# Designing a minibinder against a SocA-like Panacea domain protein

The target is an antitoxin SocA-like Panacea domain-containing protein from Actinomycetota. The site is mostly helical and mixes exposed hydrophobic side chains with charged ones. The binder has 82 residues and meets it mainly with two helices.

Target sequence: MQSLDVANLLITRYGNEIELTNLKLNKLVYFAQAISLRKYGTPLFDDEIQAWDYGPVEPKVYYAFNQFGSGVIRRPQGDVTIPSDLATNVIRDVMESFGKLTAFDLVRLSHRDGSAWKSVYVRKANKPITPEVIIKSRDGEVKGIMEETLALGVAQVNRKWPNAMRMLENS

Starting binder: SKKKEFLEYFDETYKFFKKHKDFALEFLDDYGDNNEDARKVGLSAISYIDKQLFEIFSELFKKLFGDDGDDDERDKFLKDFF

Modelled complex:
């Protein structure tokens, strides 16, 4: 399957539940590939990932959705494929782990120490990020990262804040 | 006491959002002028954080002063954080 097929599956399966912009979609496609390589031992697609200023990008996906600018993507671009069992598992996994994160969180994770992007990135060079580099990286790991993301912190505040306000009223 | 526990939680919450706002400002400084997508991501993060903080402080003010507070006290309270 191609990288664009992954993007279209994410849009058709999750686009009504989560706002997908070009930037967020591209990061989820990247982390889908990272999960496929590291957890399932095989690439989800053979399309080249490149190290851009704001993280890993698959350029075909980026340009396919350029028409939406920075806005919410409303529909897939081209034909929507029937996913393999691998693609179904990977798409479920990437959305469970990364789907609720903000685009900002995903960019920050892609830039962290031990990321594939950080090991390759040279300003304006758009260097390829190879499967081997991804496999050796921390990308796709979910353990310990959720404590430092904006999305998790907001969820924690929303969960705890009503009880905190009750403590204030009872003091 | 419960008041002390609330103040500790409030402080942790404020510091958490301040830390992420500082990261977003740094991201904008590093990448925002050279990439429209990066600029929009950073600005969107700041707007989102400011909205969360505004809602928290407004709810807190209402609980502290809602029945007996006046508009001037509310405005002064909110100005210290926005």
């Amino acid at each position: 399957m191609q990288s664009l097929d992954v993007a279209n599956l994410l849009i058709t399966r999750y686009g009504n539940e989560i706002e997908l912009t070009n930037l967020k979609l591209n990061k989820l496609v990247y982390f889908a590939q990272a999960i496929s390589l590291r957890k399932y031992g095989t690439p989800l697609f053979d399309d080249e990932i490149q190290a851009w200023d704001y993280g890993p990008v698959e350029p075909k996906v980026y340009y396919a959705f350029n028409q939406f600018g920075s806005g919410v993507i409303r529909r897939p671009q081209g034909d929507v494929t029937i996913p393999s069992d691998l693609a179904t598992n990977v798409i479920r996994d990437v959305m469970e782990s990364f789907g609720k994160l903000t685009a900002f969180d995903l960019v920050r994770l892609s830039h962290r120490d031990g990321s594939a992007w950080k090991s390759v990135y040279v300003r304006k060079a758009n260097k390829p990020i190879t499967p081997e580099v991804i496999i050796k990286s921390r990308d796709g790991e979910v353990k310990g990262i959720m404590e430092e993301t904006l999305a998790l912190g907001v969820a924690q505040v929303n969960r705890k804040w009503p009880n905190a306000m009750r403590m204030l009223e009872n003091s | 006491s419960k008041k002390k526990e609330f103040l500790e939680y409030f402080d942790e919450t404020y510091k958490f959002f301040k830390k992420h706002k500082d990261f977003a400002l740094e991201f904008l400084d590093d990448y925002g002028d050279n990439n429209e997508d990066a600029r929009k991501v950073g600005l969107s993060a700041i707007s989102y954080i400011d909205k969360q903080l505004f809602e928290i402080f407004s709810e807190l003010f209402k609980k502290l002063f809602g029945d007996d507070g006046d508009d001037d006290e509310r405005d002064k309270f909110l100005k210290d954080f926005f």

Every structure and outcome here is computed, and none comes from a binding measurement. Each mutant is made from the best design so far and compared with it. All changes are to the binder.

## 1. F6M, K40N, A45Y and E59W

True or false: this mutant and the starting design are predicted to bind about equally? False; the mutant is predicted to bind worse.

In the starting design, F6 rests against target W161, A164 and L168, K40 hydrogen-bonds to target S70, A45 touches target F104, and E59 hydrogen-bonds to target W161. The mutant has no reliable placement, so its contacts are unknown. Tyrosine may be too bulky at 45, but no change can be blamed individually.

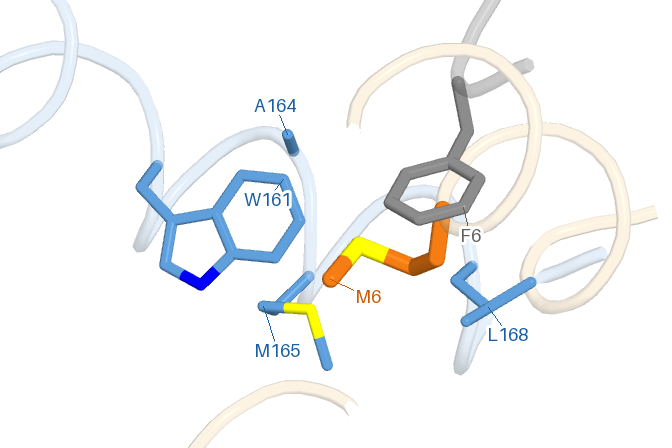
F6M, overlaid on the earlier design's pose near target W161, A164, M165 and L168, with the old side chain gray, the new one orange and target residues blue. Only one of the repeated predictions is pictured each time, with dashes for its possible hydrogen bonds; a bond that most other predictions lack is treated as absent in the text.

## 2. K2N, N35F, D37I and E59W

Can you say whether these changes raise predicted binding? They don't; they lower it sharply.

Beforehand, K2 touches target M167, the loop residue N35 lies against target Y54, and D37 grazes target L23. Tryptophan at 59 lacks the carboxylate that accepts a hydrogen bond from target W161. Adding hydrophobic side chains evidently is not enough, though without a dependable pose the cause stays open.

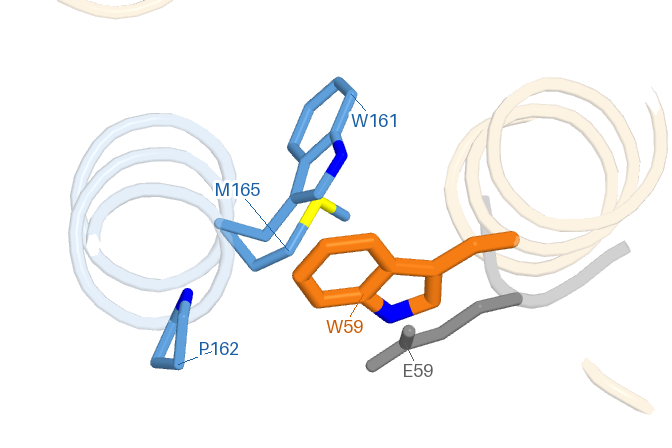
E59W beside target W161, P162 and M165.

## 3. F16M, H20A, F23D and E59W

Does this mutant show enhanced predicted affinity? No, greatly diminished.

F16 normally covers target L150 and G153, H20 hydrogen-bonds to target R108 and the backbone of E148, and F23 leans on target F104 and R108. Alanine cannot make those hydrogen bonds, and no convincing complex emerges. E59W recurs in all three weaker mutants, which makes it suspect, but it always has company.

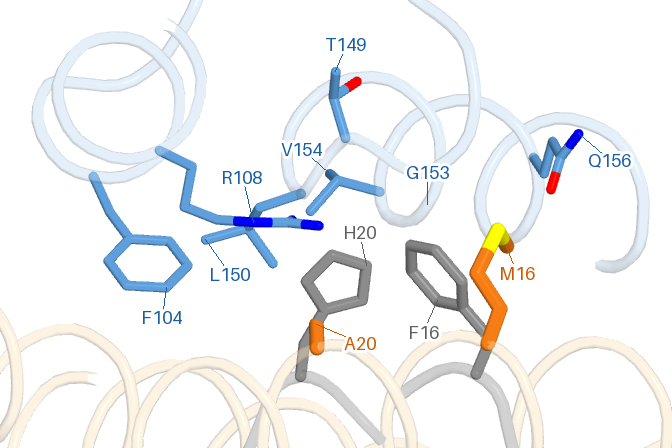
H20A and F16M near target F104, R108, T149, L150 and G153.

## 4. A38M

Does A38M compromise predicted binding? It doesn't; it strengthens it.

A38, in the second helix, has no lasting contact with the target. Methionine reaches target L23 and Y54, so its long, flexible, nonpolar side chain probably fills unused space. Elsewhere, binder Y31 gains a hydrogen bond to target H111 and leaves target D53, while binder F17 and K40 lose packing against target L150 and S70, respectively. A38M is carried forward.

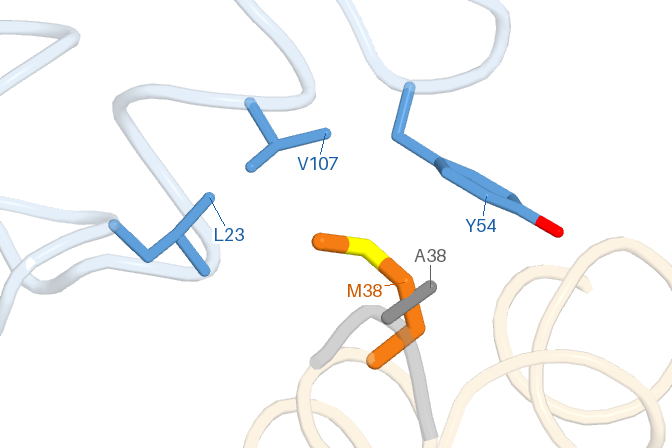
A38M with target L23, Y54 and V107.

## 5. K2R

True or false: the K2R mutant and the best design so far are predicted to bind about equally? True.

K2, at the start of the first helix, only brushes target M167 and S171. Arginine keeps the positive charge and settles against target N170 and S171. These contacts at the very ends of both chains seem to add little, and K2 stays.

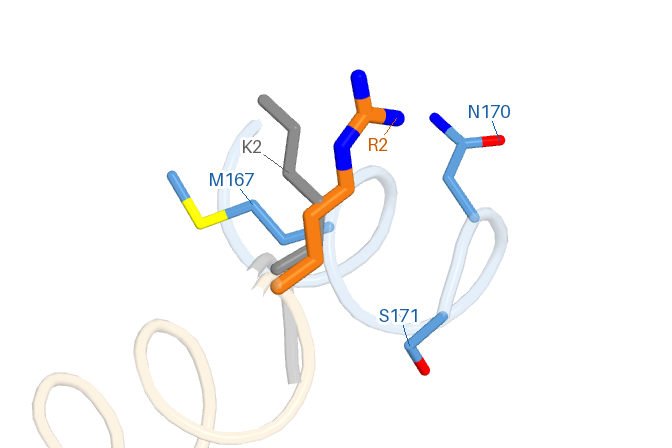
K2R near target M167, N170 and S171.

## 6. K3Y, F17L, A24I and A45G

Do these changes raise predicted binding? They don't; it falls steeply.

K3 has only a glancing contact with target S171, but F17 lies on target V154 and V157, and both alanines sit against target F104. Leucine offers less surface than phenylalanine, isoleucine may crowd F104, and glycine tends to loosen a helix. Any of these could contribute, and the mutant's position is too uncertain to tell.

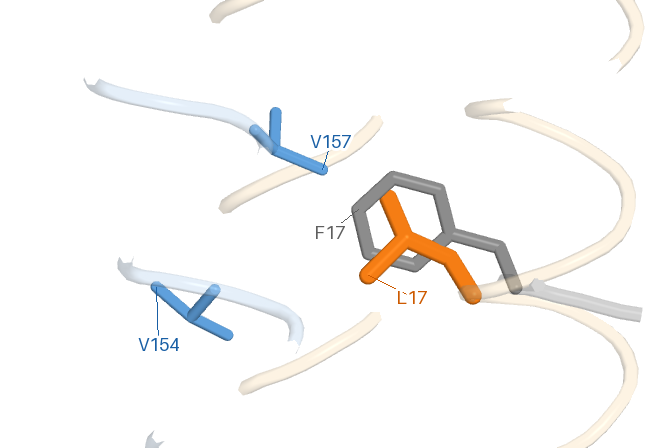
F17L beside target V154 and V157.

## 7. F10D and N35M

Is this mutant's predicted affinity enhanced? No, it is much diminished.

F10, in the first helix, packs against target W161, whereas N35 scarcely reaches target Y54. Putting a charge where an aromatic ring meets tryptophan is the likelier problem. That remains an inference, since the changes come together and yield no trustworthy pose.

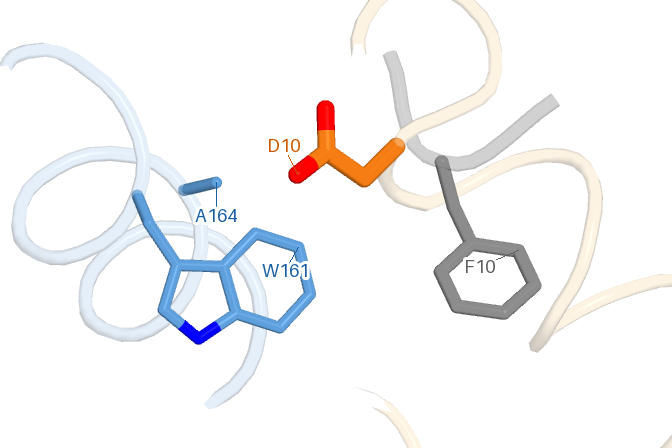
F10D, overlaid on the earlier design's pose, near target W161 and A164.

## 8. A45P

Is predicted binding compromised by A45P? Yes, severely.

Proline touches target F104 just as alanine does, but it lacks the backbone NH that a helix needs and may distort the second helix. The first helix's contacts shift too. Binder F27 loses target F104, Y31 loses target H111, and K19 comes close to the like-charged target R108. New packing of binder F16 on target T149 and binder F17 on target L150 does not compensate.

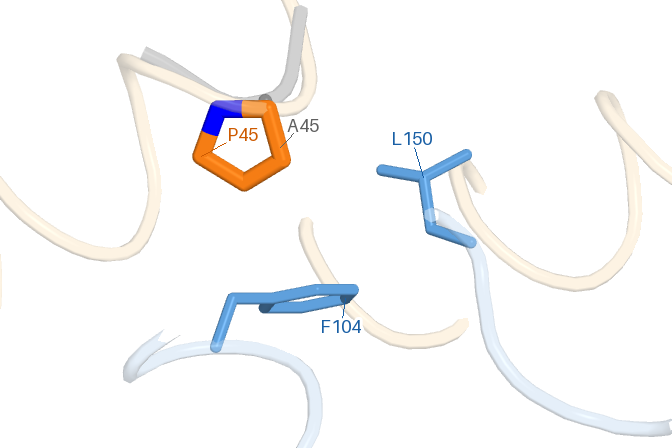
A45P with target F104 and L150.

## 9. Y9R and L60Y

True or false: this mutant is predicted to bind about as well as the best design so far? False; it is predicted to bind far worse.

Y9 spreads across target K160, W161 and A164, while L60, in the second helix, lightly touches target M165 and L168. Arginine might repel K160, or tyrosine might not fit at 60. With no credible placement, the two explanations cannot be separated.

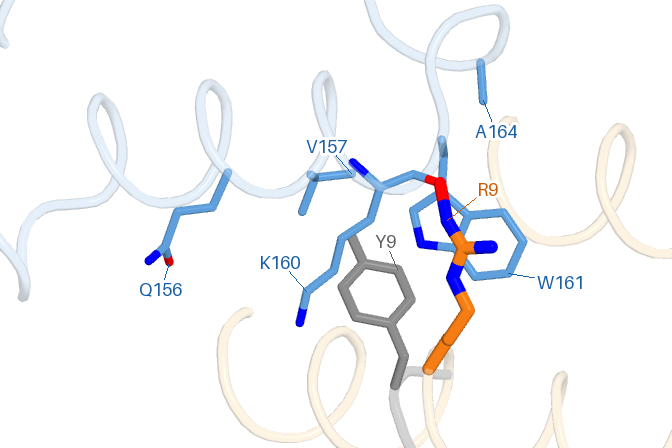
Y9R near target V157, K160, W161 and A164.

## 10. Y9V and E59D

Can you say whether this pair raises predicted binding? It doesn't; binding is essentially flat.

Valine retains only target A164 from tyrosine's contacts. The shorter aspartate loses the hydrogen bond to target W161 and just skims W161 and M165. Meanwhile, binder E12 forms a salt bridge with target K160, which may offset the losses. Neither the ring at 9 nor that hydrogen bond appears indispensable, but Y9 and E59 remain.

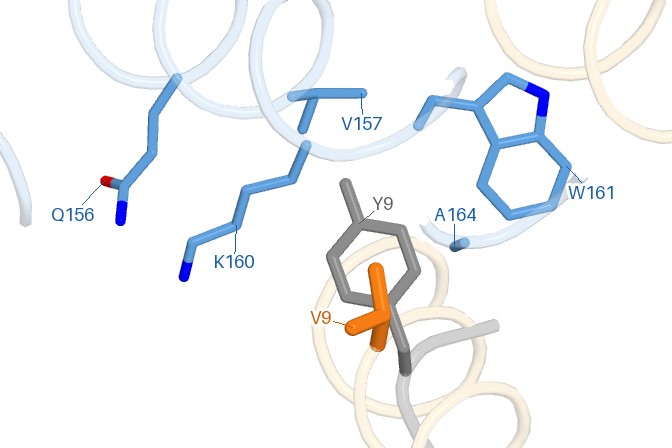
Y9V near target V157, K160, W161 and A164.

## 11. M38F

Does M38F give enhanced predicted affinity? No, diminished.

Phenylalanine keeps methionine's contacts with target L23 and Y54 and adds target V107, so the contacts alone don't explain the decline. A rigid ring may fit this space less comfortably than a flexible chain. M38 stays.

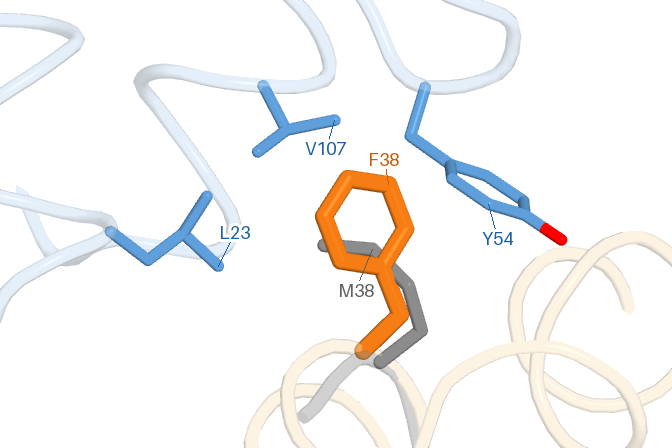
M38F with target L23, Y54 and V107.

## 12. H20Q and D37E

Do these changes compromise predicted binding? They don't; they strengthen it.

Glutamine preserves histidine's hydrogen bond to the backbone of target E148 and its contact with L150, though not with T149. Glutamate, one carbon longer than aspartate, turns a faint touch on target S70 into packing against S70 and L23. Binder F16 loses target L150. The extra reach at 37 may help, but the credit belongs to the pair, and both are carried forward.

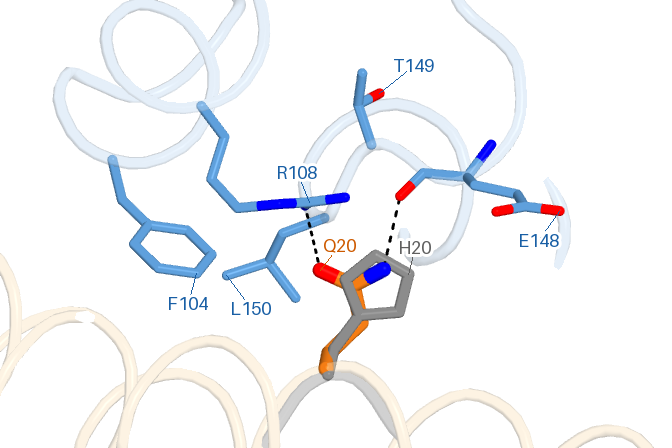
H20Q near target R108, E148, T149 and L150.

## 13. Q20E and L60Q

True or false: this mutant and the best design so far have similar predicted binding? False; the mutant is expected to bind far worse.

Glutamate lacks the amide NH₂ with which Q20 can donate a hydrogen bond to the backbone of target E148. L60Q makes a hydrophobic position near target M165 and L168 polar. Both mutants altered at 60 fare badly, so leucine may support the binder's own fold, but each carries another change and neither docks convincingly.

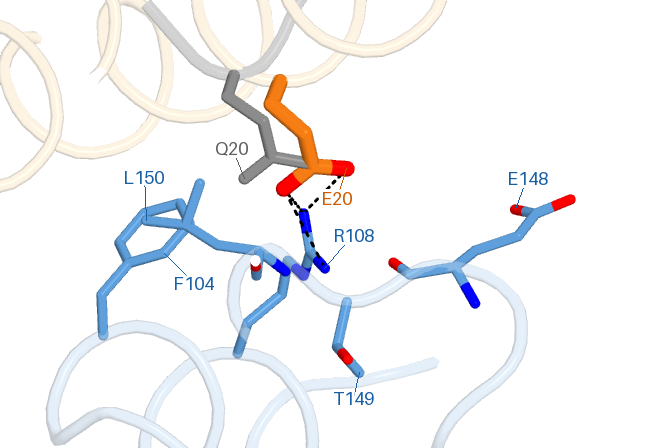
Q20E near target R108, E148, T149 and L150.

## 14. F23E

Does F23E raise predicted binding? It doesn't; binding stays about level.

F23, in the first helix, lies against target R108. Glutamate replaces that packing with a salt bridge, and binder M38 picks up target V107. The exchange seems even, perhaps because an exposed salt bridge competes with water. The best design so far is unchanged.

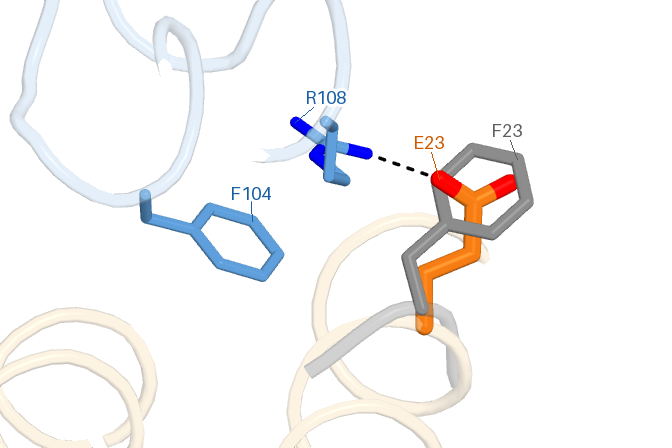
F23E beside target F104 and R108.

## 15. F6Y, F27Y, I56L and E59M

Does this mutant show enhanced predicted affinity? No, markedly diminished.

F6 sits on target W161, A164 and L168, and F27 on target F104 and V107. I56 and E59 both contact target W161. The changes look mild, but the tyrosines bring hydroxyls to largely nonpolar surfaces, leucine alters the branching at 56, and methionine gives up the hydrogen bond at 59. No well-defined complex is available to show which matters.

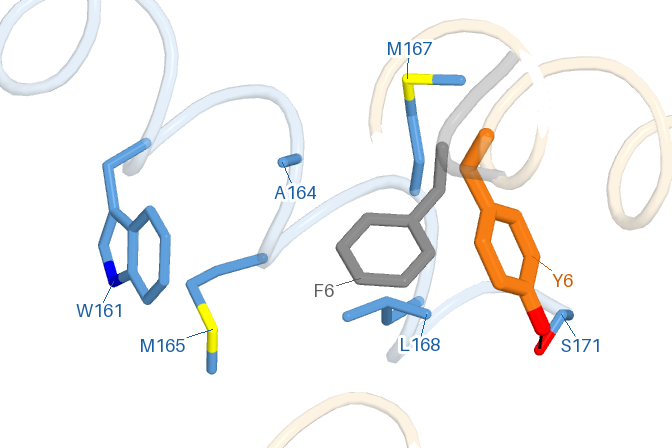
F6Y near target W161, A164, M165 and L168.

## 16. Y9E

Does Y9E compromise predicted binding? No, binding is intact, at about the same level.

Here Y9 hydrogen-bonds to the backbone of target V157 and packs against K160, W161 and A164. Glutamate keeps only K160 and A164, with no salt bridge seen. As with valine, losing the ring costs little, suggesting a tolerant position. Y9 is retained.

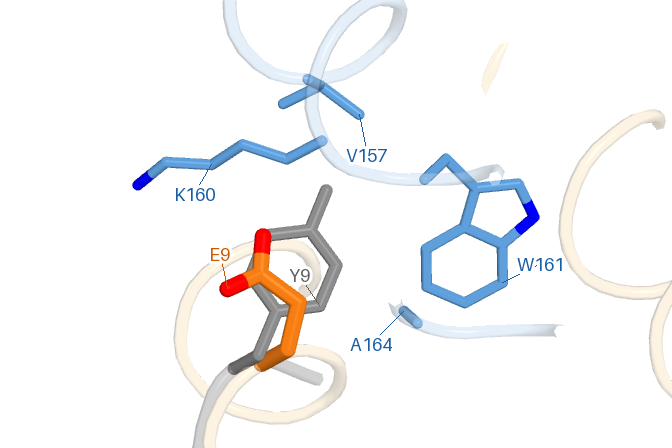
Y9E near target V157, K160, W161 and A164.

## 17. D22K, F23E, V41A and Q52N

True or false: this mutant and the best design so far are predicted to bind about equally? False; the mutant is predicted to bind better.

Position 22 makes no stable target contact before or after, and E23 again forms a salt bridge with target R108. In the second helix, alanine at 41 keeps target A103 but releases F104, and N52 touches target V154 as glutamine does. Binder M38 gains target V107, and binder K40 hydrogen-bonds to the backbone of target S70.

Smaller side chains may let the helix seat better. F23E alone makes little difference, so the gain probably needs at least one of the others. All four are kept.

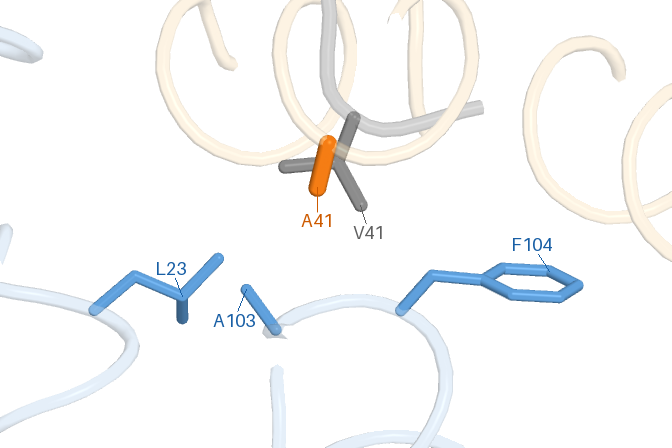
V41A with target L23, A103 and F104.

## What this target wants from a binder

The best design overall carries H20Q, D22K, F23E, D37E, A38M, V41A and Q52N. It is predicted to bind far better than the start, with a confidently modelled interface.

Final binder: SKKKEFLEYFDETYKFFKKQKKEALEFLDDYGDNNEEMRKAGLSAISYIDKNLFEIFSELFKKLFGDDGDDDERDKFLKDFF

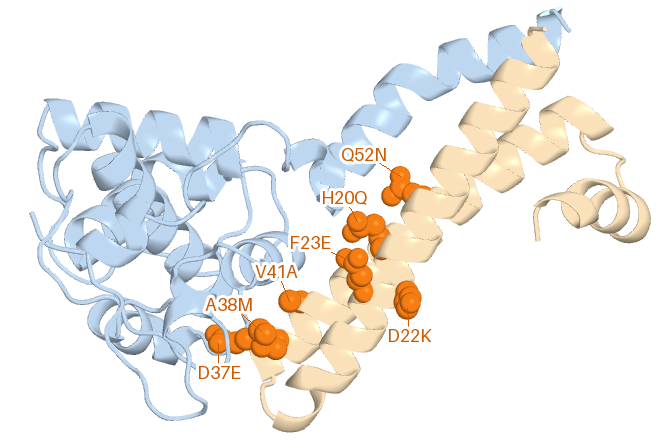
The whole final complex, with the target pale blue, the binder pale orange and side chains that differ from the start as orange spheres.

The predictions favor hydrophobic cover along the target's helix from L150 to L168. Binder F6, F10 and I56 surround target W161, while F16, F17, Y48 and I49 cover the stretch from L150 to V157. None is changed alone, so their individual importance is uncertain.

At binder position 38, flexible methionine against target L23 and Y54 is the clearest single gain, outperforming both alanine and phenylalanine. Around target A103 and F104, the favored design has alanines at 24, 41 and 45, with F27 alongside.

Polar contacts complete the modelled interface. Binder Q20 hydrogen-bonds to target R108 and the backbone of E148, Y31 to target H111, and K40 to the backbone of target S70, which E37 also touches. Position 23 accepts either phenylalanine or glutamate beside target R108, and positions 2 and 9 tolerate some variation.

The predictions argue against proline at 45 and phenylalanine at 38. More tentatively, because the evidence comes from combined changes, they disfavor a negative charge at 10 or 20, tryptophan at 59, and replacing L60.